A site that mixes exposed hydrophobic side chains, open backbone and charges of both signs poses a problem of compensation: a binder must repay each polar group for the water it displaces. The site considered here belongs to a DUF402 domain-containing protein from Chloroflexota, and the binder is an 84-residue minibinder that meets it with two helices. Nothing was measured experimentally; all structures and binding effects are computational predictions.

The target sequence is: MRQFTIIKRDAASQEQLRYSGVLHQQTAEYLCIDARFELADRDLGYIQLRQGDHFREWFYFGRWYNIFRVGDAQSGALKGWYCNITRPPRLGVQQIMADDLCLDLFVYPDGRALLLDEAEFAQLAISMNERAAARQAVAELRRMVARRQPPFDEISAAIRGRGGSPAPAH

The starting binder is: MKTKEIKKIEEELDKLEEERESMSKKYEKIYQEYVEEFDEDDLEEVDEAYAEFYNLLSPFRSFVNNKIEILFELLEALEEEEEK

Computed backbone of the complex, before any changes:
Amino acid sequence: MRQFTIIKRDAASQEQLRYSGVLHQQTAEYLCIDARFELADRDLGYIQLRQGDHFREWFYFGRWYNIFRVGDAQSGALKGWYCNITRPPRLGVQQIMADDLCLDLFVYPDGRALLLDEAEFAQLAISMNERAAARQAVAELRRMVARRQPPFDEISAAIRGRGGSPAPAH
Amino acid sequence: MKTKEIKKIEEELDKLEEERESMSKKYEKIYQEYVEEFDEDDLEEVDEAYAEFYNLLSPFRSFVNNKIEILFELLEALEEEEEK
């Protein structure tokens, strides 16, 4: 069982949080880590977090986002996906680090998406190129959701949006 | 013609996505061949090689990903215009 340290930094590259997870998968495209929510139960409105909830976390090399699948502590049942907009991650020995840019996309089990913290993102002191990369990351995530691309392949079949264009089934 | 432009952009996207996939497969193979020269029990050396290899490639991956996303944004805009 291999442990990895996940290091979250802010947009000024100051360390905000670090935690441990267990390596699930190591590929050419991403590092995937299993972690548990270790804090007391929290209601964020769009998701209710319970102590022990399972976080499966994909850190994509060269991409401006990561994706956290959140599952129930006991059953593992899907609660949704929490997608952080970040600068591309950097690897260390059993370590992965990324600078968080405040902007987050929460994806419900039915595929609806909620963009979070736009006001805070607007106030960040980052370059116009970085702002463009962050917005492009959100657009890529929305496209992945619409197409039910992994790890969003668990989205329920009852999605009204059906890929954003007319489907023959209508 | 919007239809001709859309098809041309879709072809360029297909090429870039194929190149990205081919790049990833090539790099995975190079990494696996490199790691085979280490003692299986020396995990620190393997982890150092993994980190060094993918950190070095990160700027190139970002550049390719950015090109793909720009083309998707252009495609989406052109498809929206065509439907009007």
């Amino acid at each position: 069982m291999r442990q990895f340290t996940i290091i979250k930094r802010d947009a000024a590259s100051q360390e905000q949080l670090r935690y441990s997870g267990v390596l699930h998968q190591q590929t050419a495209e991403y590092l995937c880590i299993d972690a548990r929510f270790e804090l007391a139960d929290r209601d964020l409105g769009y998701i209710q977090l319970r102590q022990g909830d399972h976080f499966r976390e994909w850190f994509y090399f060269g991409r401006w986002y990561n994706i956290f699948r959140v599952g129930d502590a006991q059953s593992g049942a899907l609660k949704g996906w929490y997608c952080n907009i970040t600068r591309p991650p950097r690897l260390g020995v059993q370590q992965i680090m990324a600078d968080d840019l405040c902007l987050d996309l929460f994806v419900y089990p039915d595929g609806r998406a909620l963009l979070l913290d736009e006001a805070e993102f607007a106030q960040l002191a980052i370059s116009m190129n970085e702002r463009a990369a962050a917005r492009q990351a959100v657009a890529e995530l929305r496209r992945m959701v619409a197409r039910r691309q992994p790890p969003f392949d668990e989205i329920s079949a009852a999605i009204r949006g059906r890929g954003g264009s007319p489907a023959p089934a209508h | 013609m919007k239809t001709k432009e859309i098809k041309k952009i879709e072809e360029e996207l297909d090429k870039l996505e194929e190149e990205r996939e081919s790049m990833s497969k090539k790099y995975e193979k190079i990494y696996q061949e490199y790691v085979e020269e280490f003692d299986e029990d020396d995990l620190e050396e393997v982890d150092e090689a993994y980190a060094e290899f993918y950190n070095l490639l990160s700027p190139f991956r970002s550049f390719v990903n950015n090109k793909i996303e720009i083309l998707f944004e252009l495609l989406e805009a052109l498809e929206e215009e065509e439907e009007k």

Each mutant is made from the incumbent, the best design so far, and mutations always refer to the binder. The first combines D47F and E69D. D47 forms a salt bridge with target R2, while E69 pairs with target R143 but lies against the like-charged E140. Judged against the incumbent, the predicted hold is looser. No reliable binding pose emerges, so neither mutation can be singled out.

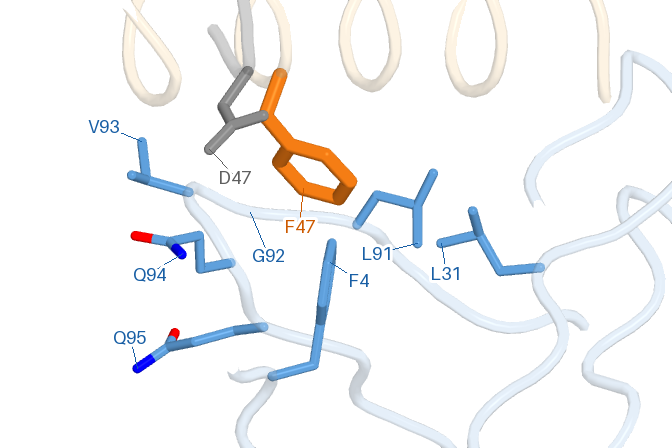
D47F is shown near target F4, L31 and V93, with the old side chain gray, the new one orange and target residues blue. Throughout, dashed lines are the polar contacts of just the one model drawn; a bond that most other predictions lack is treated as absent in the text.

S62M replaces a serine that hydrogen-bonds to the backbone of target G62. The mutant is predicted to bind about as well and is not kept. Methionine finds no lasting partner, but salt bridges appear from binder D14 to target R143 and R147, and from binder R20 to target E140, perhaps offsetting the lost bond.

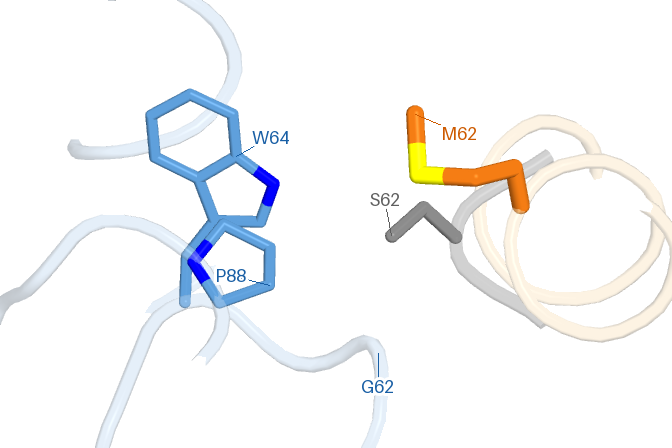
S62M is shown with target G62, W64 and P88.

S24N and E73Q alter a serine hydrogen-bonded to target E29 and a glutamate that grazes target Q136. Computed affinity is roughly maintained, and the incumbent stays. Both amides rest against those same partners. Target E29 loses its hydrogen bond and its salt bridge to binder R61, while new bridges from binder D14 and R20 may compensate.

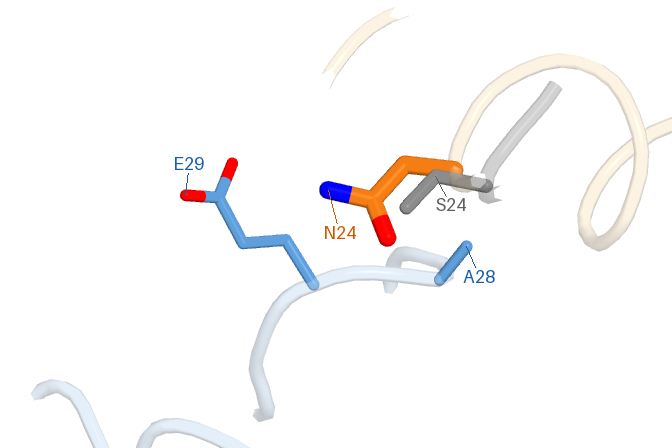
S24N is shown with target A28 and E29.

F53L shrinks a residue with no persistent target contact. In the model, binding moves downward, and the mutant cannot be placed with confidence. The contacts do not explain this, although the ring may support the binder's own fold.

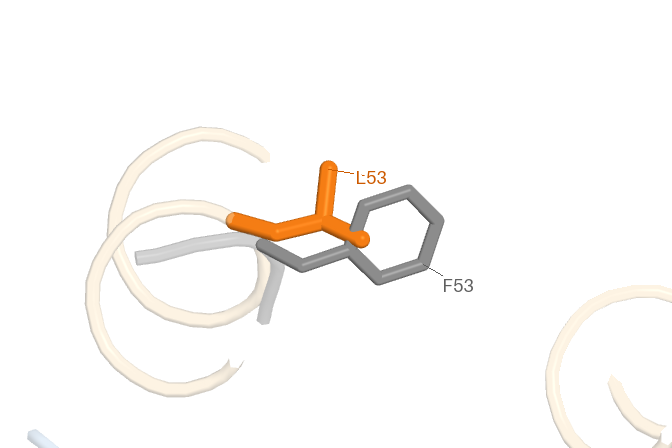
F53L is shown with no target residue close enough to draw.

D47Q neutralizes the aspartate paired with target R2. This mutant is predicted to outperform the incumbent and replaces it. Glutamine only brushes target V93 and Q94, but binder Y31 now meets target Q26, binder E44 meets target V93, and binder Y54 hydrogen-bonds to the backbone of target A28, while binder Y50 loses some contacts. An exposed salt bridge may be worth less than this repacking.

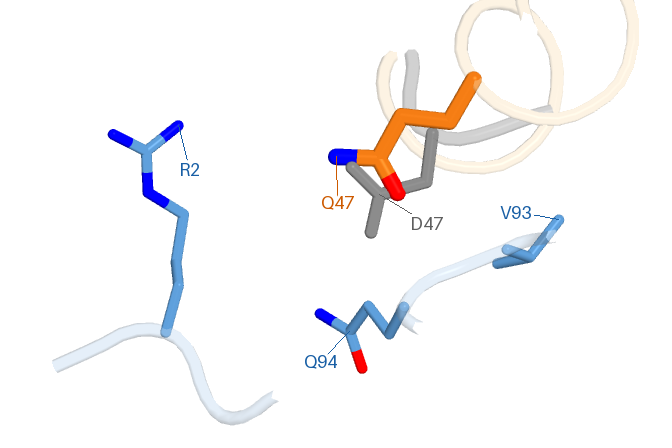
D47Q is shown with target R2, V93 and Q94.

S24A removes the hydroxyl that bonds to target E29. The modelled hold is looser than the incumbent's. Alanine still touches that glutamate, but its salt bridge to binder R61 disappears. The mutant carrying S24N tolerated similar losses, so polarity here may matter more than either particular bond.

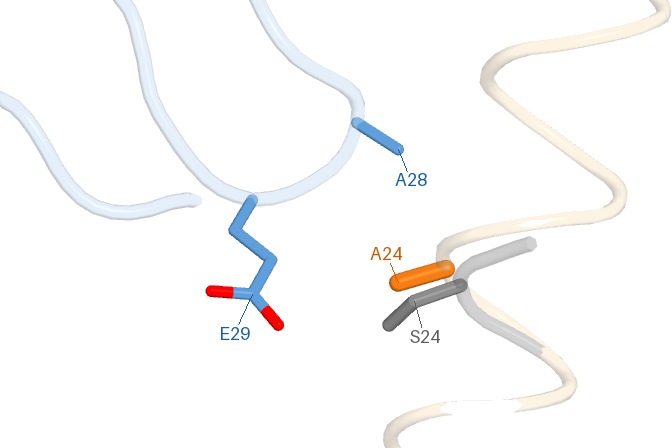
S24A is shown beside target A28 and E29.

E17Y and Y54H change a glutamate with no stable contact and a tyrosine that lies against target A28 and F61, bonding to the former's backbone. Together they are predicted to improve binding, and both are carried forward. The pose shifts: Y17 hydrogen-bonds to target Q136 and lies across E140 and R143, while H54 retains the tyrosine's packing and bonds to the backbone of target T27. Binder D14 gains salt bridges to target R143 and R147, and binder R20 to target E140. Fuller engagement of this target helix plausibly outweighs some packing lost elsewhere, though the credit cannot be divided.

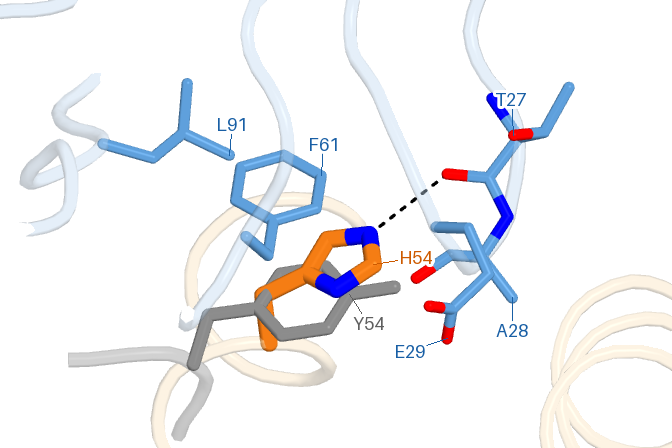
Y54H is shown with target T27, A28, F61 and L91.

E48K reverses a charge resting on target V93, and N65E replaces an amide bonded to the backbone of target G62. Predicted affinity decreases sharply. K48 keeps its contact, whereas E65 loses the bond and sits near target E140. Repulsion between the two acids is a likely contributor, although the lysine may share the blame.

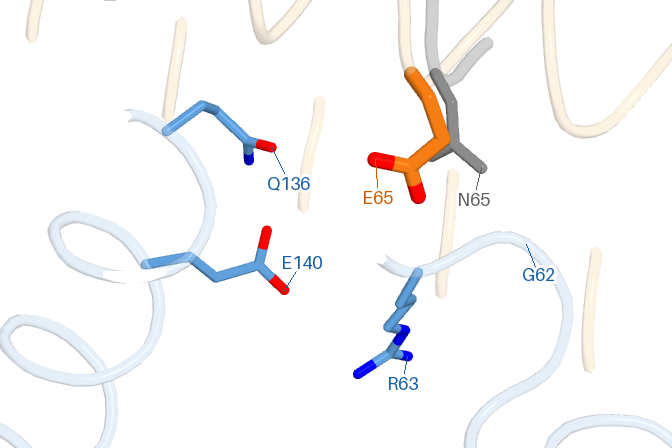
N65E is shown with target G62, R63, Q136 and E140.

Y27A and F72K remove two rings, the first skimming target A28 and E29, the second covering target R135, Q136 and A139. Modelled binding moves far downward. A27 makes no lasting contact, K72 lies against the like-charged target R143, and the shifted pose loses the salt bridges of binder D14 and the hydrogen bond of binder Y17. A cation probably suits this arginine-rich helix poorly, but its effect is not isolated.

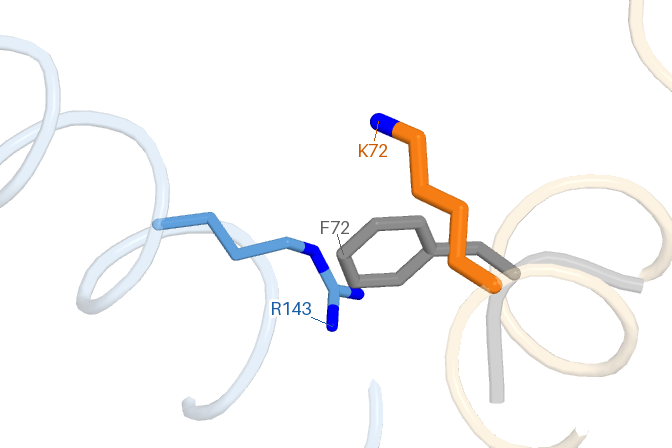
F72K is shown near target R143, with the old binder laid onto the new pose.

R61K and E76A come next. Binder R61 bonds to the backbone of target A28, pairs with E29 and leans on F61, while binder E76 pairs with target R135. The mutant is predicted to underperform the incumbent by a wide margin. Lysine keeps only the backbone bond, alanine loses contact, and binder H54 releases target T27. Losing salt bridges at two separate parts of the site may account for the drop.

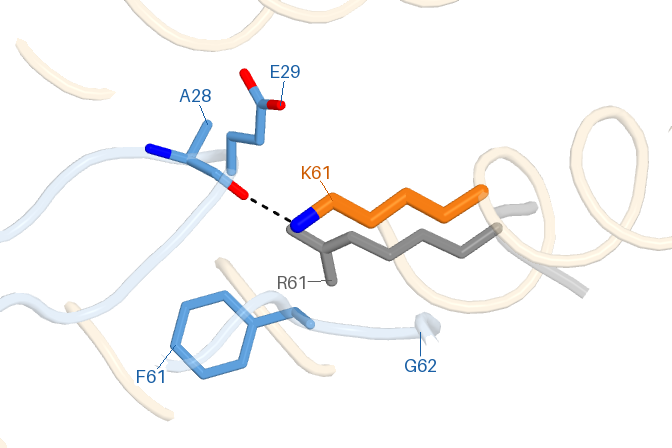
R61K is shown with target A28, E29, F61 and G62.

S24I puts a branched hydrocarbon where serine touches and hydrogen-bonds to target E29. The predicted hold is far looser, with no dependable pose. Like alanine, isoleucine offers the carboxylate no polar partner, and its bulk may add crowding.

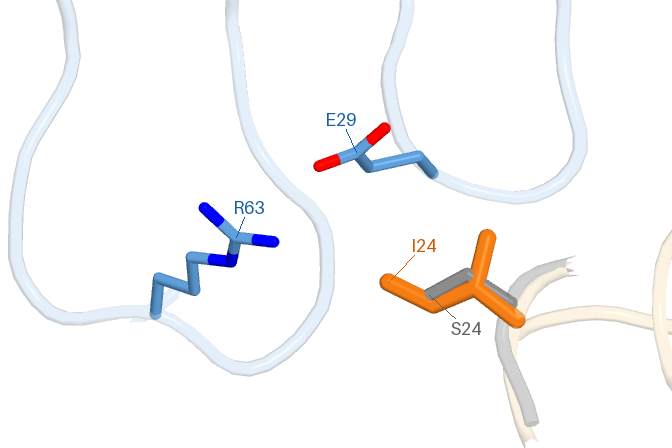
S24I is shown with target E29 and R63.

Y27F deletes the hydroxyl from a ring in light contact with target A28 and E29. Computed binding is essentially no different, and the incumbent stands. Phenylalanine still skims target A28, and although binder H54 loses its backbone bond, the hydroxyl appears dispensable.

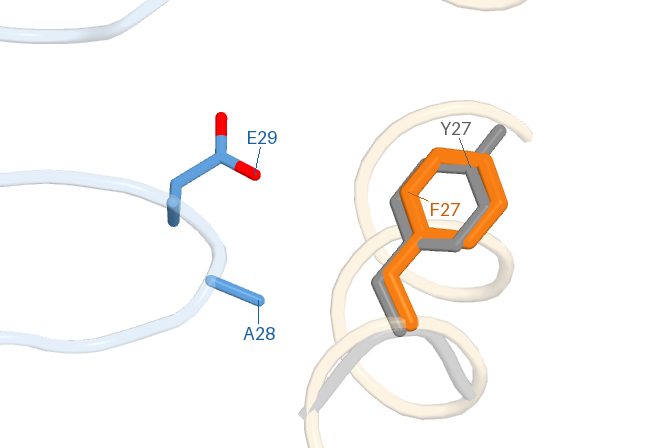
Y27F is shown with target A28 and E29.

F72E and E76K replace the ring covering target R135, Q136 and A139 and the acid paired with that same arginine. Predicted affinity decreases greatly, and no trustworthy pose is found. The pair presumably sacrifices nonpolar packing while turning an attraction into a repulsion.

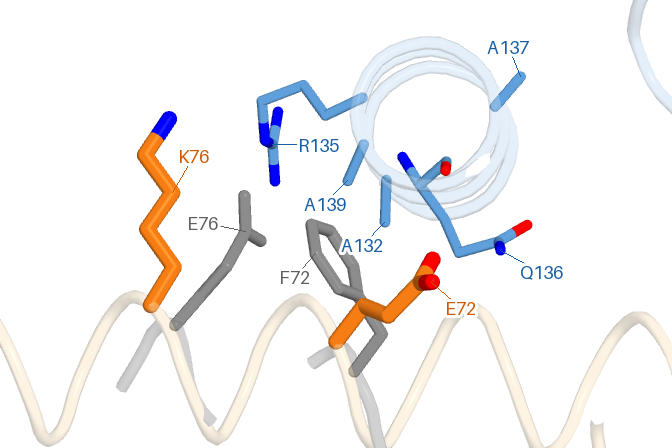
F72E and E76K are shown near target R135, Q136 and A139, with the mutant laid onto the earlier design's pose.

Q47L changes a glutamine that, in the incumbent, rests on target F4 and hydrogen-bonds to target Q26. Modelled binding moves neither clearly up nor down, so glutamine stays. Leucine contacts target F4 and Q94, suggesting that packing can substitute for the hydrogen bond.

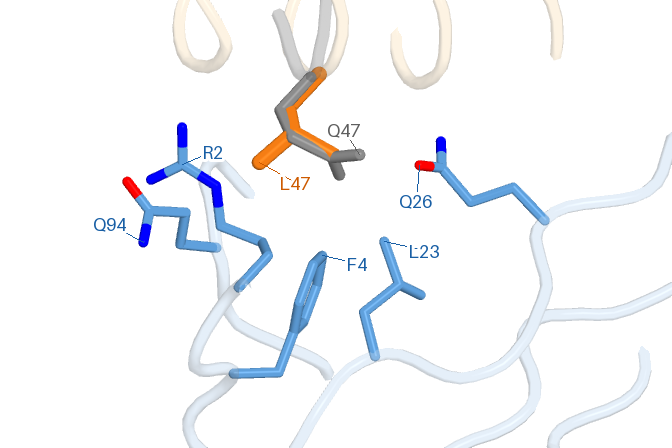
Q47L is shown with target F4, Q26 and Q94.

D14L removes the carboxylate that bridges target R143 and R147. The mutant is predicted to fall far short of the incumbent. Leucine finds no steady partner, the pose shifts, and binder Y17 loses its contacts. New contacts along the binder's second helix do not make up the difference, which suggests that the aspartate anchors the first.

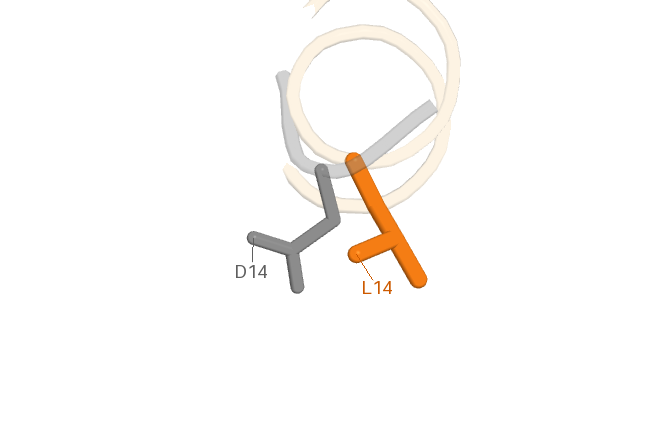
D14L is shown with the old binder laid onto the new pose and no target residue close enough to draw.

Y27L and E69I alter two marginal contacts, the tyrosine's with target A28 and E29 and the glutamate's with target W64 and A133. The predicted hold is firmer, and this mutant becomes the incumbent. L27 only grazes target A28, whereas I69 settles against target A132, A133 and Q136. A hydrocarbon should suit those alanines better than an acid does, although neither mutation is tested alone.

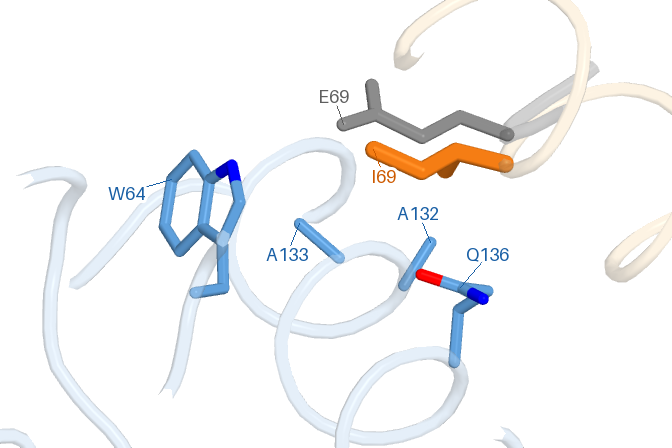
E69I is shown with target W64, A132, A133 and Q136.

R20M replaces an arginine that pairs with target E140 while lying against the like-charged target R63. The mutation is predicted to make binding much worse, and the pose becomes uncertain. The salt bridge seems to be worth more than any relief from repulsion.

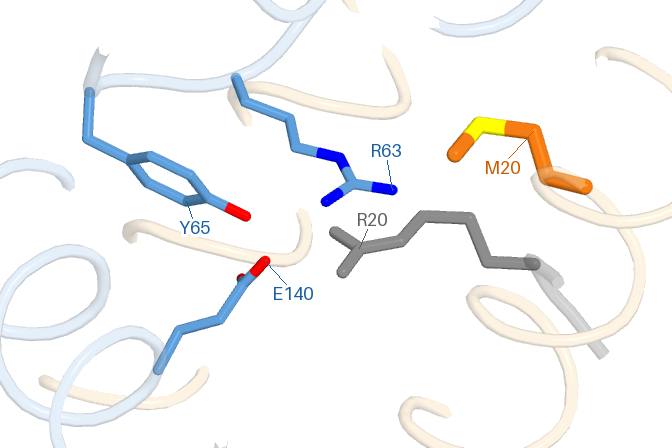
R20M is shown near target R63, Y65 and E140, with the mutant laid onto the earlier design's pose.

The best design overall carries E17Y, Y27L, D47Q, Y54H and E69I. It is predicted to bind far better than the starting binder, and its interface is modelled with confidence.

Its sequence is: MKTKEIKKIEEELDKLYEERESMSKKLEKIYQEYVEEFDEDDLEEVQEAYAEFHNLLSPFRSFVNNKIIILFELLEALEEEEEK

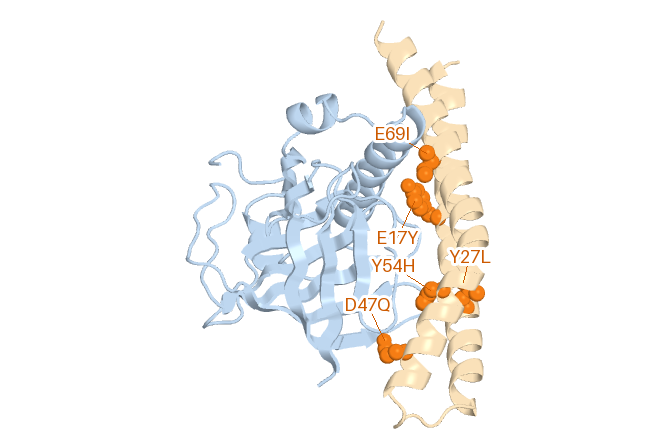
The final complex is shown with the target pale blue, the binder pale orange and the side chains that differ from the start as orange spheres.

Along the target helix running from A132 to R147, the predictions favor complementary charges interspersed with packing groups. The best-supported charges are an acid at binder position 14, facing target R143 and R147, and an arginine at binder position 20, facing target E140. Paired mutations also point to tyrosine at 17, isoleucine at 69, phenylalanine at 72 and, opposite target R135, an acid at 76.

Around target T27, A28, F61 and G62, the predictions favor side chains that hydrogen-bond to backbone, as binder Y50, H54, R61 and N65 do, the first three also packing against target F61. Binder position 47 does well with neutral glutamine or leucine, 53 with its aromatic ring, and 24 with a small polar residue. The changes to avoid, on this computed evidence, are hydrophobic replacements at binder positions 14, 20 and 24, and probably an acid at 65, a charge at 72 or a cation at 76.